The target was a glutaredoxin domain-containing protein from Chloroflexota.

Target sequence: MNVDGRPGILILGRDTCEDTTRSRAHLVARGIPFTYRNVELDAEADAINRSYNDGARVTPVILIGDPERPGRVVIEPSNDELDAAIAAASGA

Starting minibinder: NNLEGLTPQQRRKYRRFLNLALRIVRIIERLAAGVGSPAARRLARDLIDKVQDVYETANPRNITPKLVQVYLRQLRRFRREFAEVKRELAQQ

A model of the two together, with the target as the first chain:
Amino acid sequence: MNVDGRPGILILGRDTCEDTTRSRAHLVARGIPFTYRNVELDAEADAINRSYNDGARVTPVILIGDPERPGRVVIEPSNDELDAAIAAASGA
Amino acid sequence: NNLEGLTPQQRRKYRRFLNLALRIVRIIERLAAGVGSPAARRLARDLIDKVQDVYETANPRNITPKLVQVYLRQLRRFRREFAEVKRELAQQ
């Protein structure tokens, strides 16, 4: 879901995952708001995460746009890949 | 066990993934013996968690070609992190 013309961002990850931490820190540094759901504590988030990897849990999965109909989904992205996916979802 | 429907190449790649997972477990045993800097322990924990996430959530009774592709992506990342853990252990 877009907020103020920007795409919503939902991170499905875990607290101890270095890749999840890197993506969260990157968005904070860029001033980009996001929602974080911990797949170890949230069964729905876990199920959604695994649906993108044929049942395997891979963290993070990042949904950009409406989480039920995301415009873009990136899995374990680099910071550059995350930036590119956000820009693409924004219609730039 | 349930490798029917996979090409010989896919079966070899799956076996390579399992072999890497076993080697990672051996690193855990060394770290449990108290060897390792804080950086090495953090990286090893991250690697262990990722291997466990993929291995424990995958359905071993129904390994599909799509799941093998997930394993192959993770294999490259596990190998990179494993090399990093080994470098950190060597610096002690």
């Amino acid at each position: 879901m877009n907020v103020d013309g920007r795409p919503g961002i939902l991170i499905l990850g875990r607290d101890t995952c270095e890749d999840t931490t890197r993506s969260r820190a990157h968005l904070v540094a860029r001033g980009i708001p996001f929602t974080y759901r911990n797949v170890e504590l949230d069964a729905e988030a876990d199920a959604i995460n695994r649906s993108y990897n044929d049942g395997a849990r891979v963290t993070p999965v990042i949904l950009i746009g409406d989480p039920e109909r995301p415009g873009r989904v990136v899995i374990e992205p680099s910071n550059d890949e995350l930036d590119a996916a956000i820009a693409a979802a924004s219609g730039a | 066990n349930n490798l029917e429907g996979l090409t010989p190449q896919q079966r070899r790649k799956y076996r390579r993934f399992l072999n890497l997972a076993l080697r990672i477990v051996r690193i855990i045993e060394r770290l449990a013996a108290g060897v390792g800097s804080p950086a090495a322990r953090r990286l090893a924990r991250d690697l262990i968690d990722k291997v466990q996430d993929v291995y424990e959530t995958a359905n071993p009774r129904n390994i599909t070609p799509k799941l093998v592709q997930v394993y192959l992506r993770q294999l490259r990342r596990f190998r990179r992190e494993f090399a990093e853990v080994k470098r950190e252990l060597a610096q002690q």

All structures and binding outcomes described here were computed predictions, not measurements.

## Mutant 1: D49L, T57W

Both substitutions fell in binder helix 2. D49 had formed a salt bridge with target R14 and a hydrogen bond with T16, while T57 lay against target A56 and R57, hydrogen-bonding to the latter's backbone. The variant was predicted to bind worse than the starting design, which remained the baseline. It could not be placed reliably. Lost polar contacts or tryptophan's bulk could have been responsible.

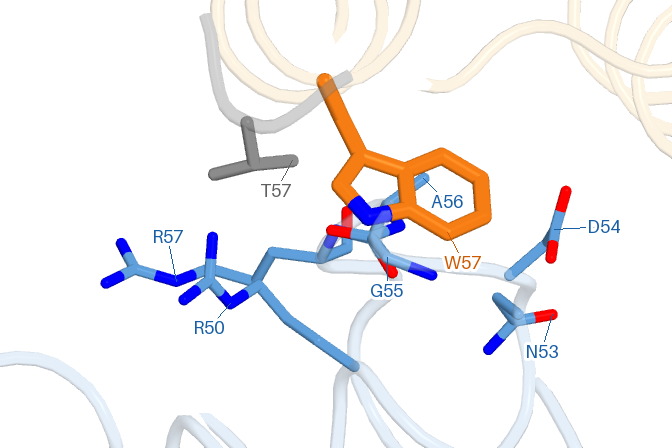
T57W overlaid on the earlier pose, with the old side chain gray, the new one orange, and target R50, N53, D54, G55, A56 and R57 blue. The close-ups each come from a single predicted structure, whose polar contacts are dashed; the text follows the consensus of the predictions, so the two can differ.

## Mutant 2: Q52R

Binder Q52, in helix 2, had no consistent target contact. Under Q52R, predicted affinity went up, and the mutant became the baseline. The arginine found no steady partner either, and binder L67 lost its backbone hydrogen bond to target D54. The contacts did not explain the gain.

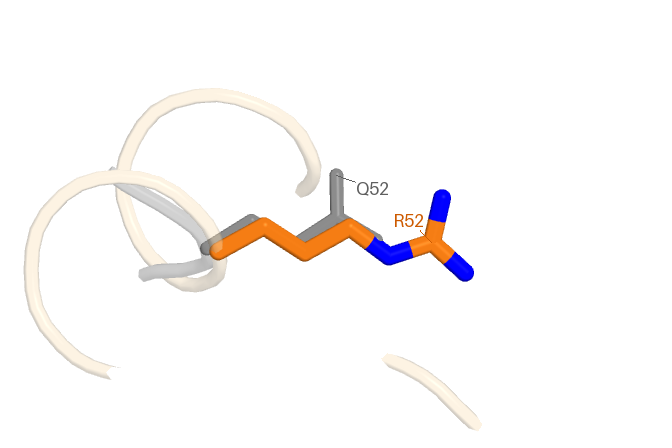
Q52R, with no target residue near enough to draw.

## Mutant 3: D53E

D53E lengthened a helix 2 acid that had formed salt bridges with target R14 and R57. In the predictions, it fell far short of the baseline. No reliable pose emerged. Since the charge was preserved, the extra methylene probably misplaced the carboxylate relative to the two arginines.

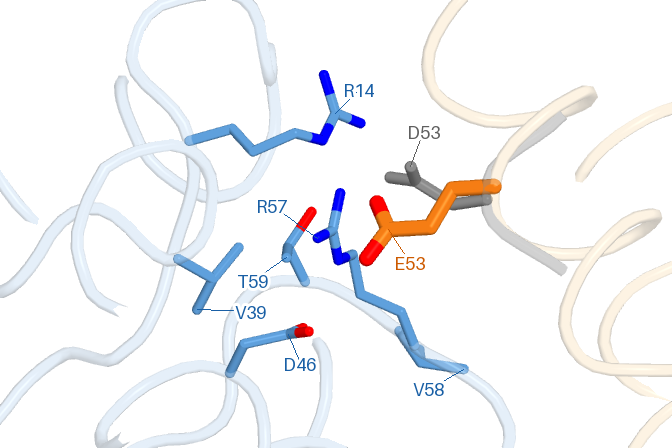
D53E overlaid on the earlier pose, with target R14, R57, V58 and T59.

## Mutant 4: D46N, R77N

Binder D46, in helix 2, had rested against target E18 and hydrogen-bonded to its backbone. Binder R77, in helix 3, had formed salt bridges with target D19 and E76, close to the like-charged R22. The pair yielded a binder expected to grip far less firmly than the baseline. Its placement was uncertain. Neutralizing position 46 may have weakened the backbone bond, and asparagine at 77 could form no salt bridges, but the effects were not separated.

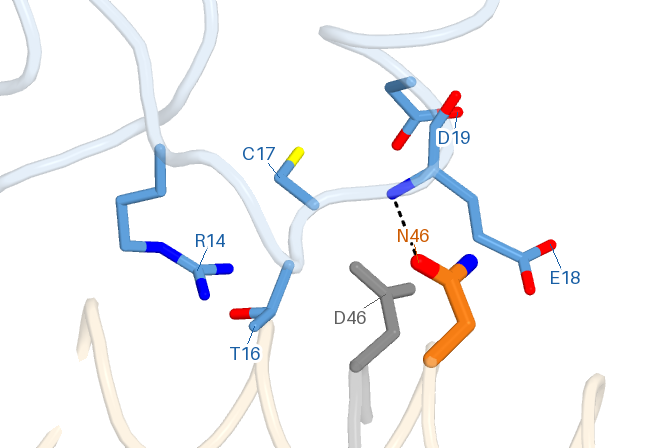
D46N with target R14, T16, C17, E18 and D19.

## Mutant 5: D49E, Y71L

Binder D49 had engaged target R14 and T16, whereas Y71, in helix 3, had no steady partner. Once D49E and Y71L were introduced, the modelled interaction strengthened greatly, and both were carried forward.

E49 kept the same salt bridge and hydrogen bond, and L71 stayed out of contact. Binder T57 gained contact with target A56, while binder D53 packed less closely against target R14. These small shifts did not explain so large a gain or show which substitution caused it.

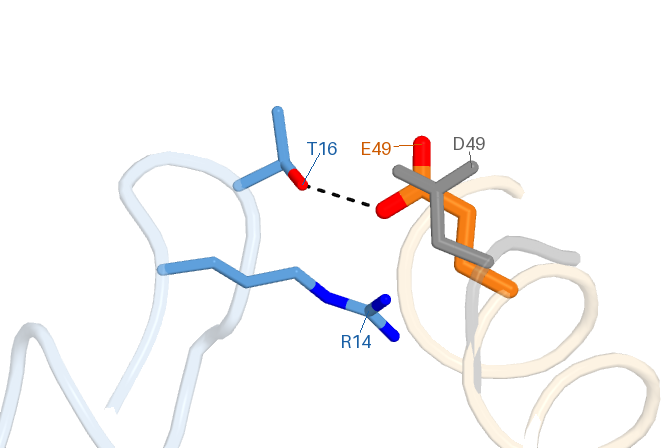
D49E with target R14 and T16.

## Mutant 6: D46E

Binder D46 had been lying against target C17 and E18, bonded to the E18 backbone despite the nearby acid D19. The D46E variant was predicted to bind far worse than the baseline. It had no dependable pose. A backbone partner has little freedom to move, so the longer side chain likely spoiled the hydrogen-bond geometry.

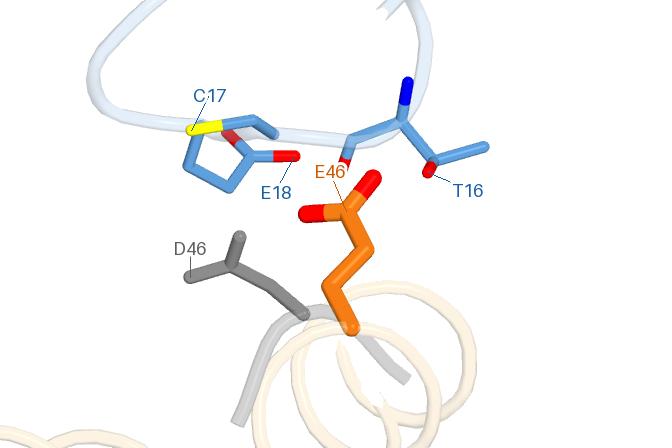
D46E overlaid on the earlier pose, with target T16, C17 and E18.

## Mutant 7: R77L

Binder R77 had leaned on target E76 in a salt bridge, with target R22 nearby. Under R77L, computed affinity dropped sharply from the baseline. No trustworthy arrangement was found. Leucine probably suited this charged patch poorly because it offered neither charge nor hydrogen bonds.

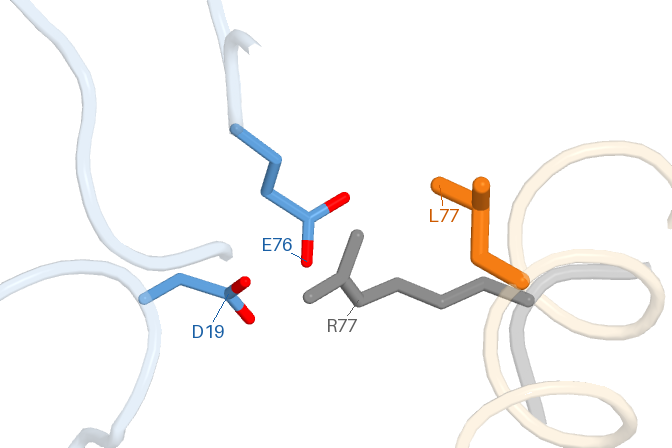
R77L overlaid on the earlier pose, with target D19 and E76.

## Mutant 8: D46Y, R77H

Rings replaced binder D46, which had held the backbone of target E18, and binder R77, which had paired with target E76. This set underperformed the baseline by a wide predicted margin.

Y46 touched target E18 and hydrogen-bonded to D19, without the backbone bond, while H77 only grazed target E18. Binder K50 gained bonds to target T59 and E76, but binder R42 lost its salt bridge to target E18, and binder K66 and L67 lost their packing against target D54. The interface appeared to have shifted, perhaps to accommodate the rings.

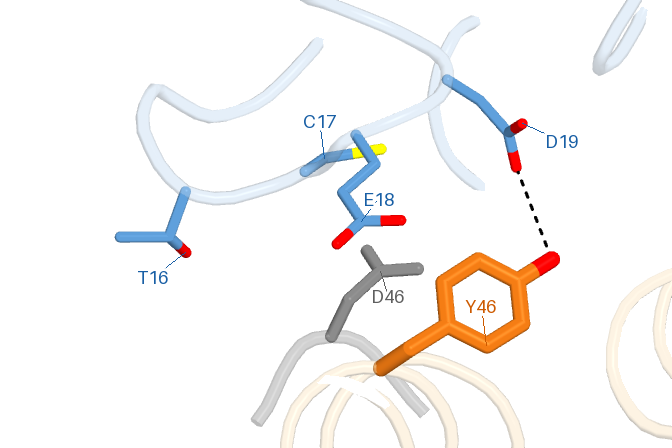
D46Y with target T16, C17, E18 and D19.

## Mutant 9: Q74Y, Q91A

In binder helix 3, Q74 had touched target V58 and hydrogen-bonded to E76, while Q91 made no lasting contact. The substitutions yielded a binder predicted to grip far more firmly, and it became the baseline.

Y74 kept the hydrogen bond and also lay against target E76, while A91 had no steady partner. Binder K50 gained packing against target D19, a hydrogen bond to the T59 backbone and a salt bridge with E76. Binder V70 and R73 let go of target N53, as binder T57 did of target A56. A closer fit around target E76 was a plausible cause, although neither substitution was tested alone.

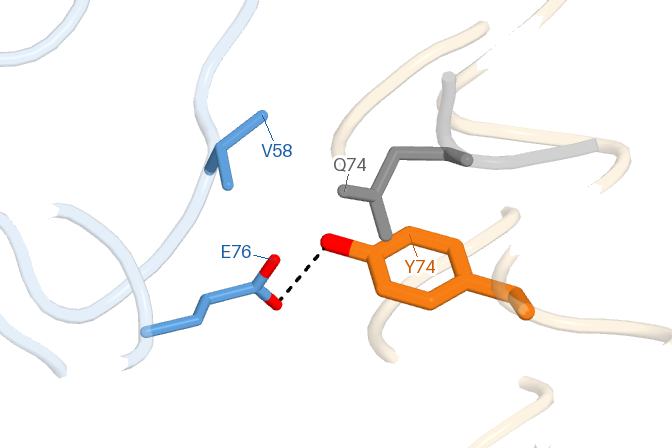
Q74Y, with the old binder overlaid on the new pose, beside target V58 and E76.

## Mutant 10: D53Y

Binder D53 had still been pairing with target R14 and R57. Once D53Y was introduced, the modelled interaction weakened relative to the baseline. Tyrosine touched both arginines and hydrogen-bonded to target E40 and R57, but this apparently did not make up for the salt bridges. Binder D46 also lost its bond to the target E18 backbone, and binder T57 its contact with target R50.

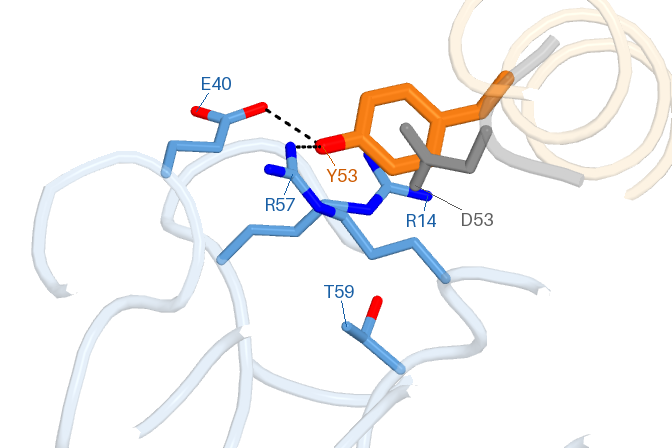
D53Y with target R14, E40, R57 and T59.

## Mutant 11: E49D

E49D restored the binder's original aspartate where glutamate had bonded to target R14 and T16. The variant was predicted to bind about as well as the baseline, which kept E49. D49 merely brushed target R14, suggesting that those bonds were dispensable by this stage. It also hinted that Y71L had mattered in mutant 5, though the background had since changed.

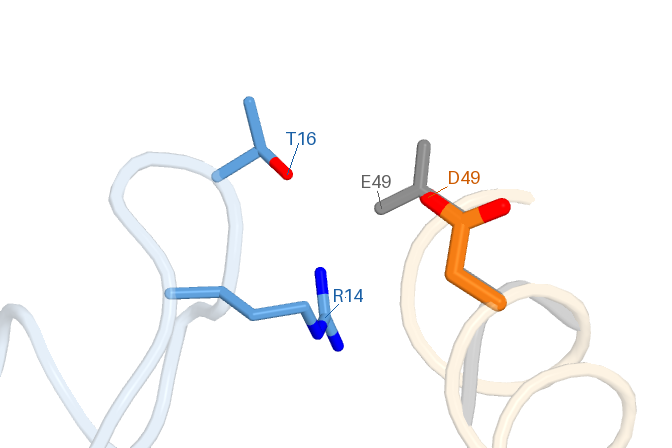
E49D with target R14 and T16.

## Mutant 12: T64S, R73H

Binder T64, in a loop, had touched and hydrogen-bonded to target D54, and binder R73, in helix 3, had formed a salt bridge with target E76. Under these substitutions, predicted affinity held roughly steady, and neither was kept. S64 preserved the hydrogen bond, while H73 made no regular contact. A hydroxyl seemed sufficient at 64, and the salt bridge at 73 seemed expendable.

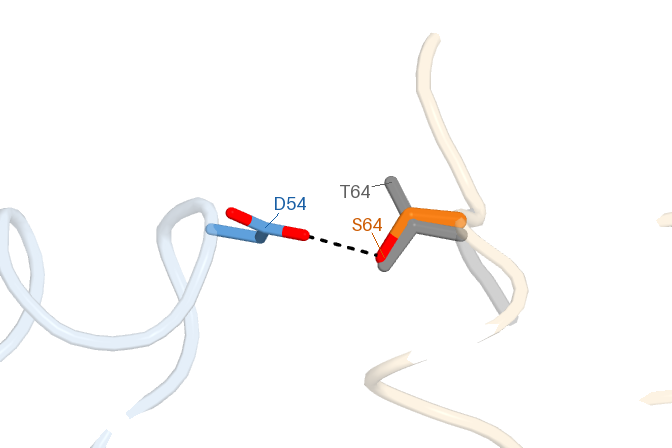
T64S with target D54.

## Mutant 13: R45K, D46P

In binder helix 2, R45 had no steady partner, while D46 held the target E18 backbone. The pair was computed to underperform the baseline. K45 stayed out of contact, and P46 touched target E18 without the hydrogen bond. Binder E49 lost its bonds to target R14 and T16, and binder D53 its packing against target R14. Proline may have distorted the helix, though its effect was not isolated.

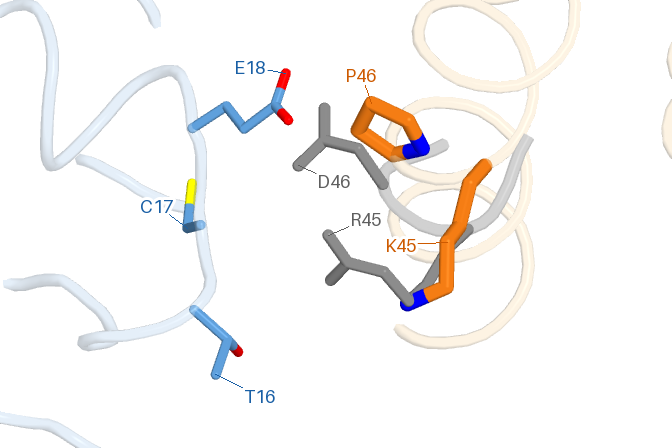
D46P and R45K with target T16, C17 and E18.

## Mutant 14: R77Q

In this baseline, binder R77 had formed a salt bridge with target D19, near R22. R77Q yielded a binder expected to grip about as firmly, and it was not adopted. Glutamine hydrogen-bonded to target D19, which binder E81 now approached with a like charge. Set beside the earlier leucine, this suggested that a long hydrogen-bond donor could serve without a positive charge.

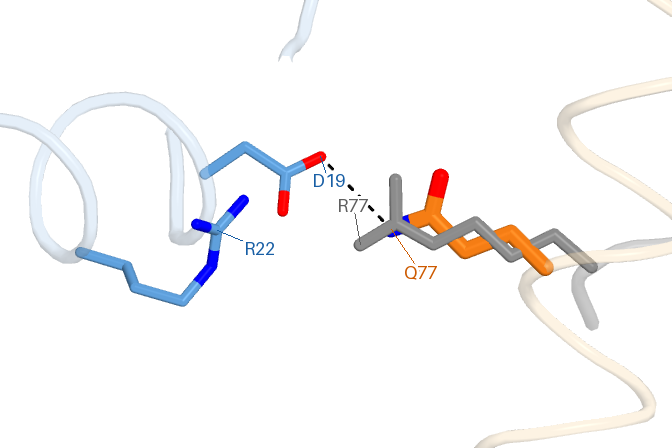
R77Q with target D19 and R22.

## Mutant 15: R73Q

Binder R73 had paired with target E76. With R73Q introduced, the predicted interaction persisted at about the same strength, and the baseline stood. Q73 had no stable partner, and binder K66 gained contact with target N53. Binder K50 and Y74 probably engaged target E76 well enough on their own.

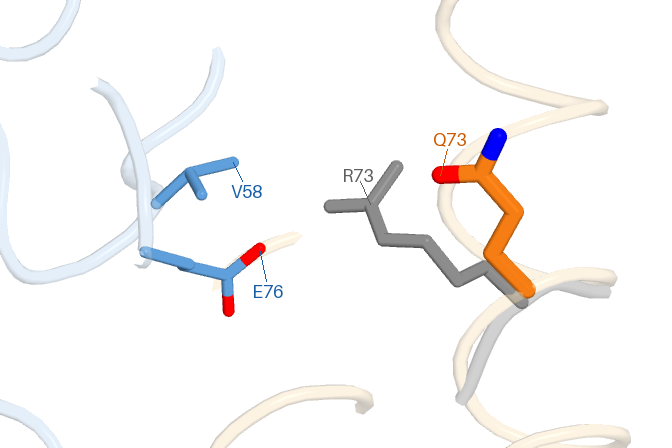
R73Q with target V58 and E76.

## Mutant 16: D53Q, Y74R

Binder D53 had bridged target R14 and R57, and binder Y74 had lain against target E76 and hydrogen-bonded to it. The variant was predicted to bind far worse than the baseline. Its pose was too uncertain to assign contacts. Losing the aspartate was a likely cause, given the other results at 53, but removing the tyrosine could have contributed.

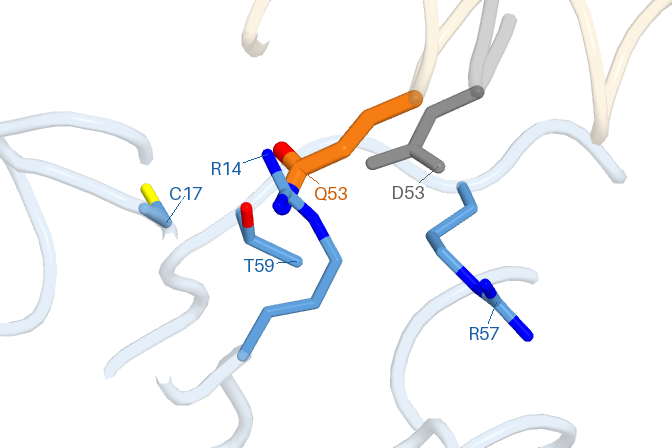
D53Q overlaid on the earlier pose, with target R14, C17, R57 and T59.

## Mutant 17: D46N, D53W

Binder D46 had bonded to the target E18 backbone, and binder D53 to the target's arginine pair. Under D46N and D53W, computed affinity fell far below the baseline. No convincing complex emerged. Removing both carboxylates probably left helix 2 poorly anchored, and tryptophan may have added crowding.

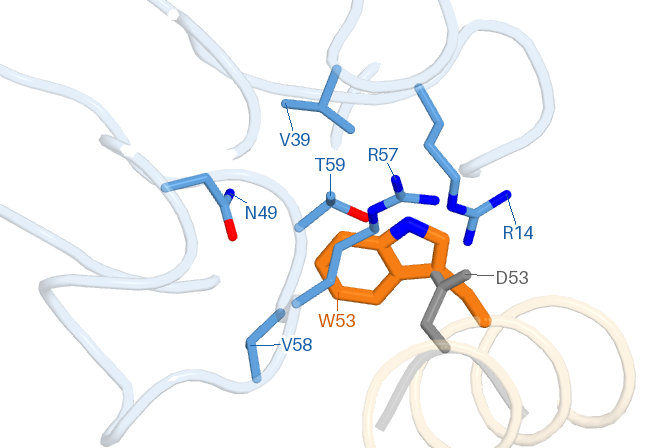
D53W overlaid on the earlier pose, with target R14, V39, N49, R57, V58 and T59.

## Best design and what the predictions favored

Mutant 9 was best overall, with far better predicted binding than the start. It carried Q52R, D49E, Y71L, Q74Y and Q91A.

Final sequence: NNLEGLTPQQRRKYRRFLNLALRIVRIIERLAAGVGSPAARRLARDLIEKVRDVYETANPRNITPKLVQVLLRYLRRFRREFAEVKRELAAQ

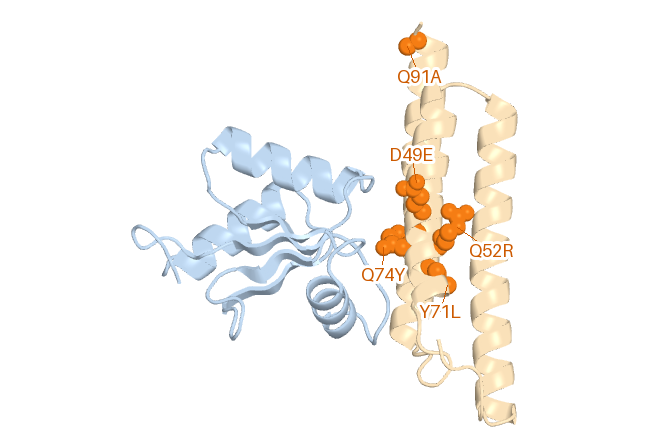
The final complex, with the target pale blue, the binder pale orange and side chains that differ from the start as orange spheres.

The predictions favored two short acids on binder helix 2: D46 against the target E18 backbone, and D53 against target R14 and R57. Every mutant that replaced either fared worse, even with glutamate. Position 49 accepted either acid in the final background. The best model also had binder K50 reaching target D19, T59 and E76, and binder T57 bonded to the target R57 backbone, although neither was tested alone.

On helix 3, the favored design placed Y74 against target E76 and a long polar residue at 77, where arginine or glutamine could reach target D19. Position 73 was tolerant, and either threonine or serine at loop position 64 served target D54, alongside binder K66 and L67. Binder R52, L71 and A91 arrived with predicted gains that no direct contact of theirs explained.

The predictions argued against resizing or neutralizing the two aspartates, putting leucine at 77, or making positions 49 and 57 hydrophobic together.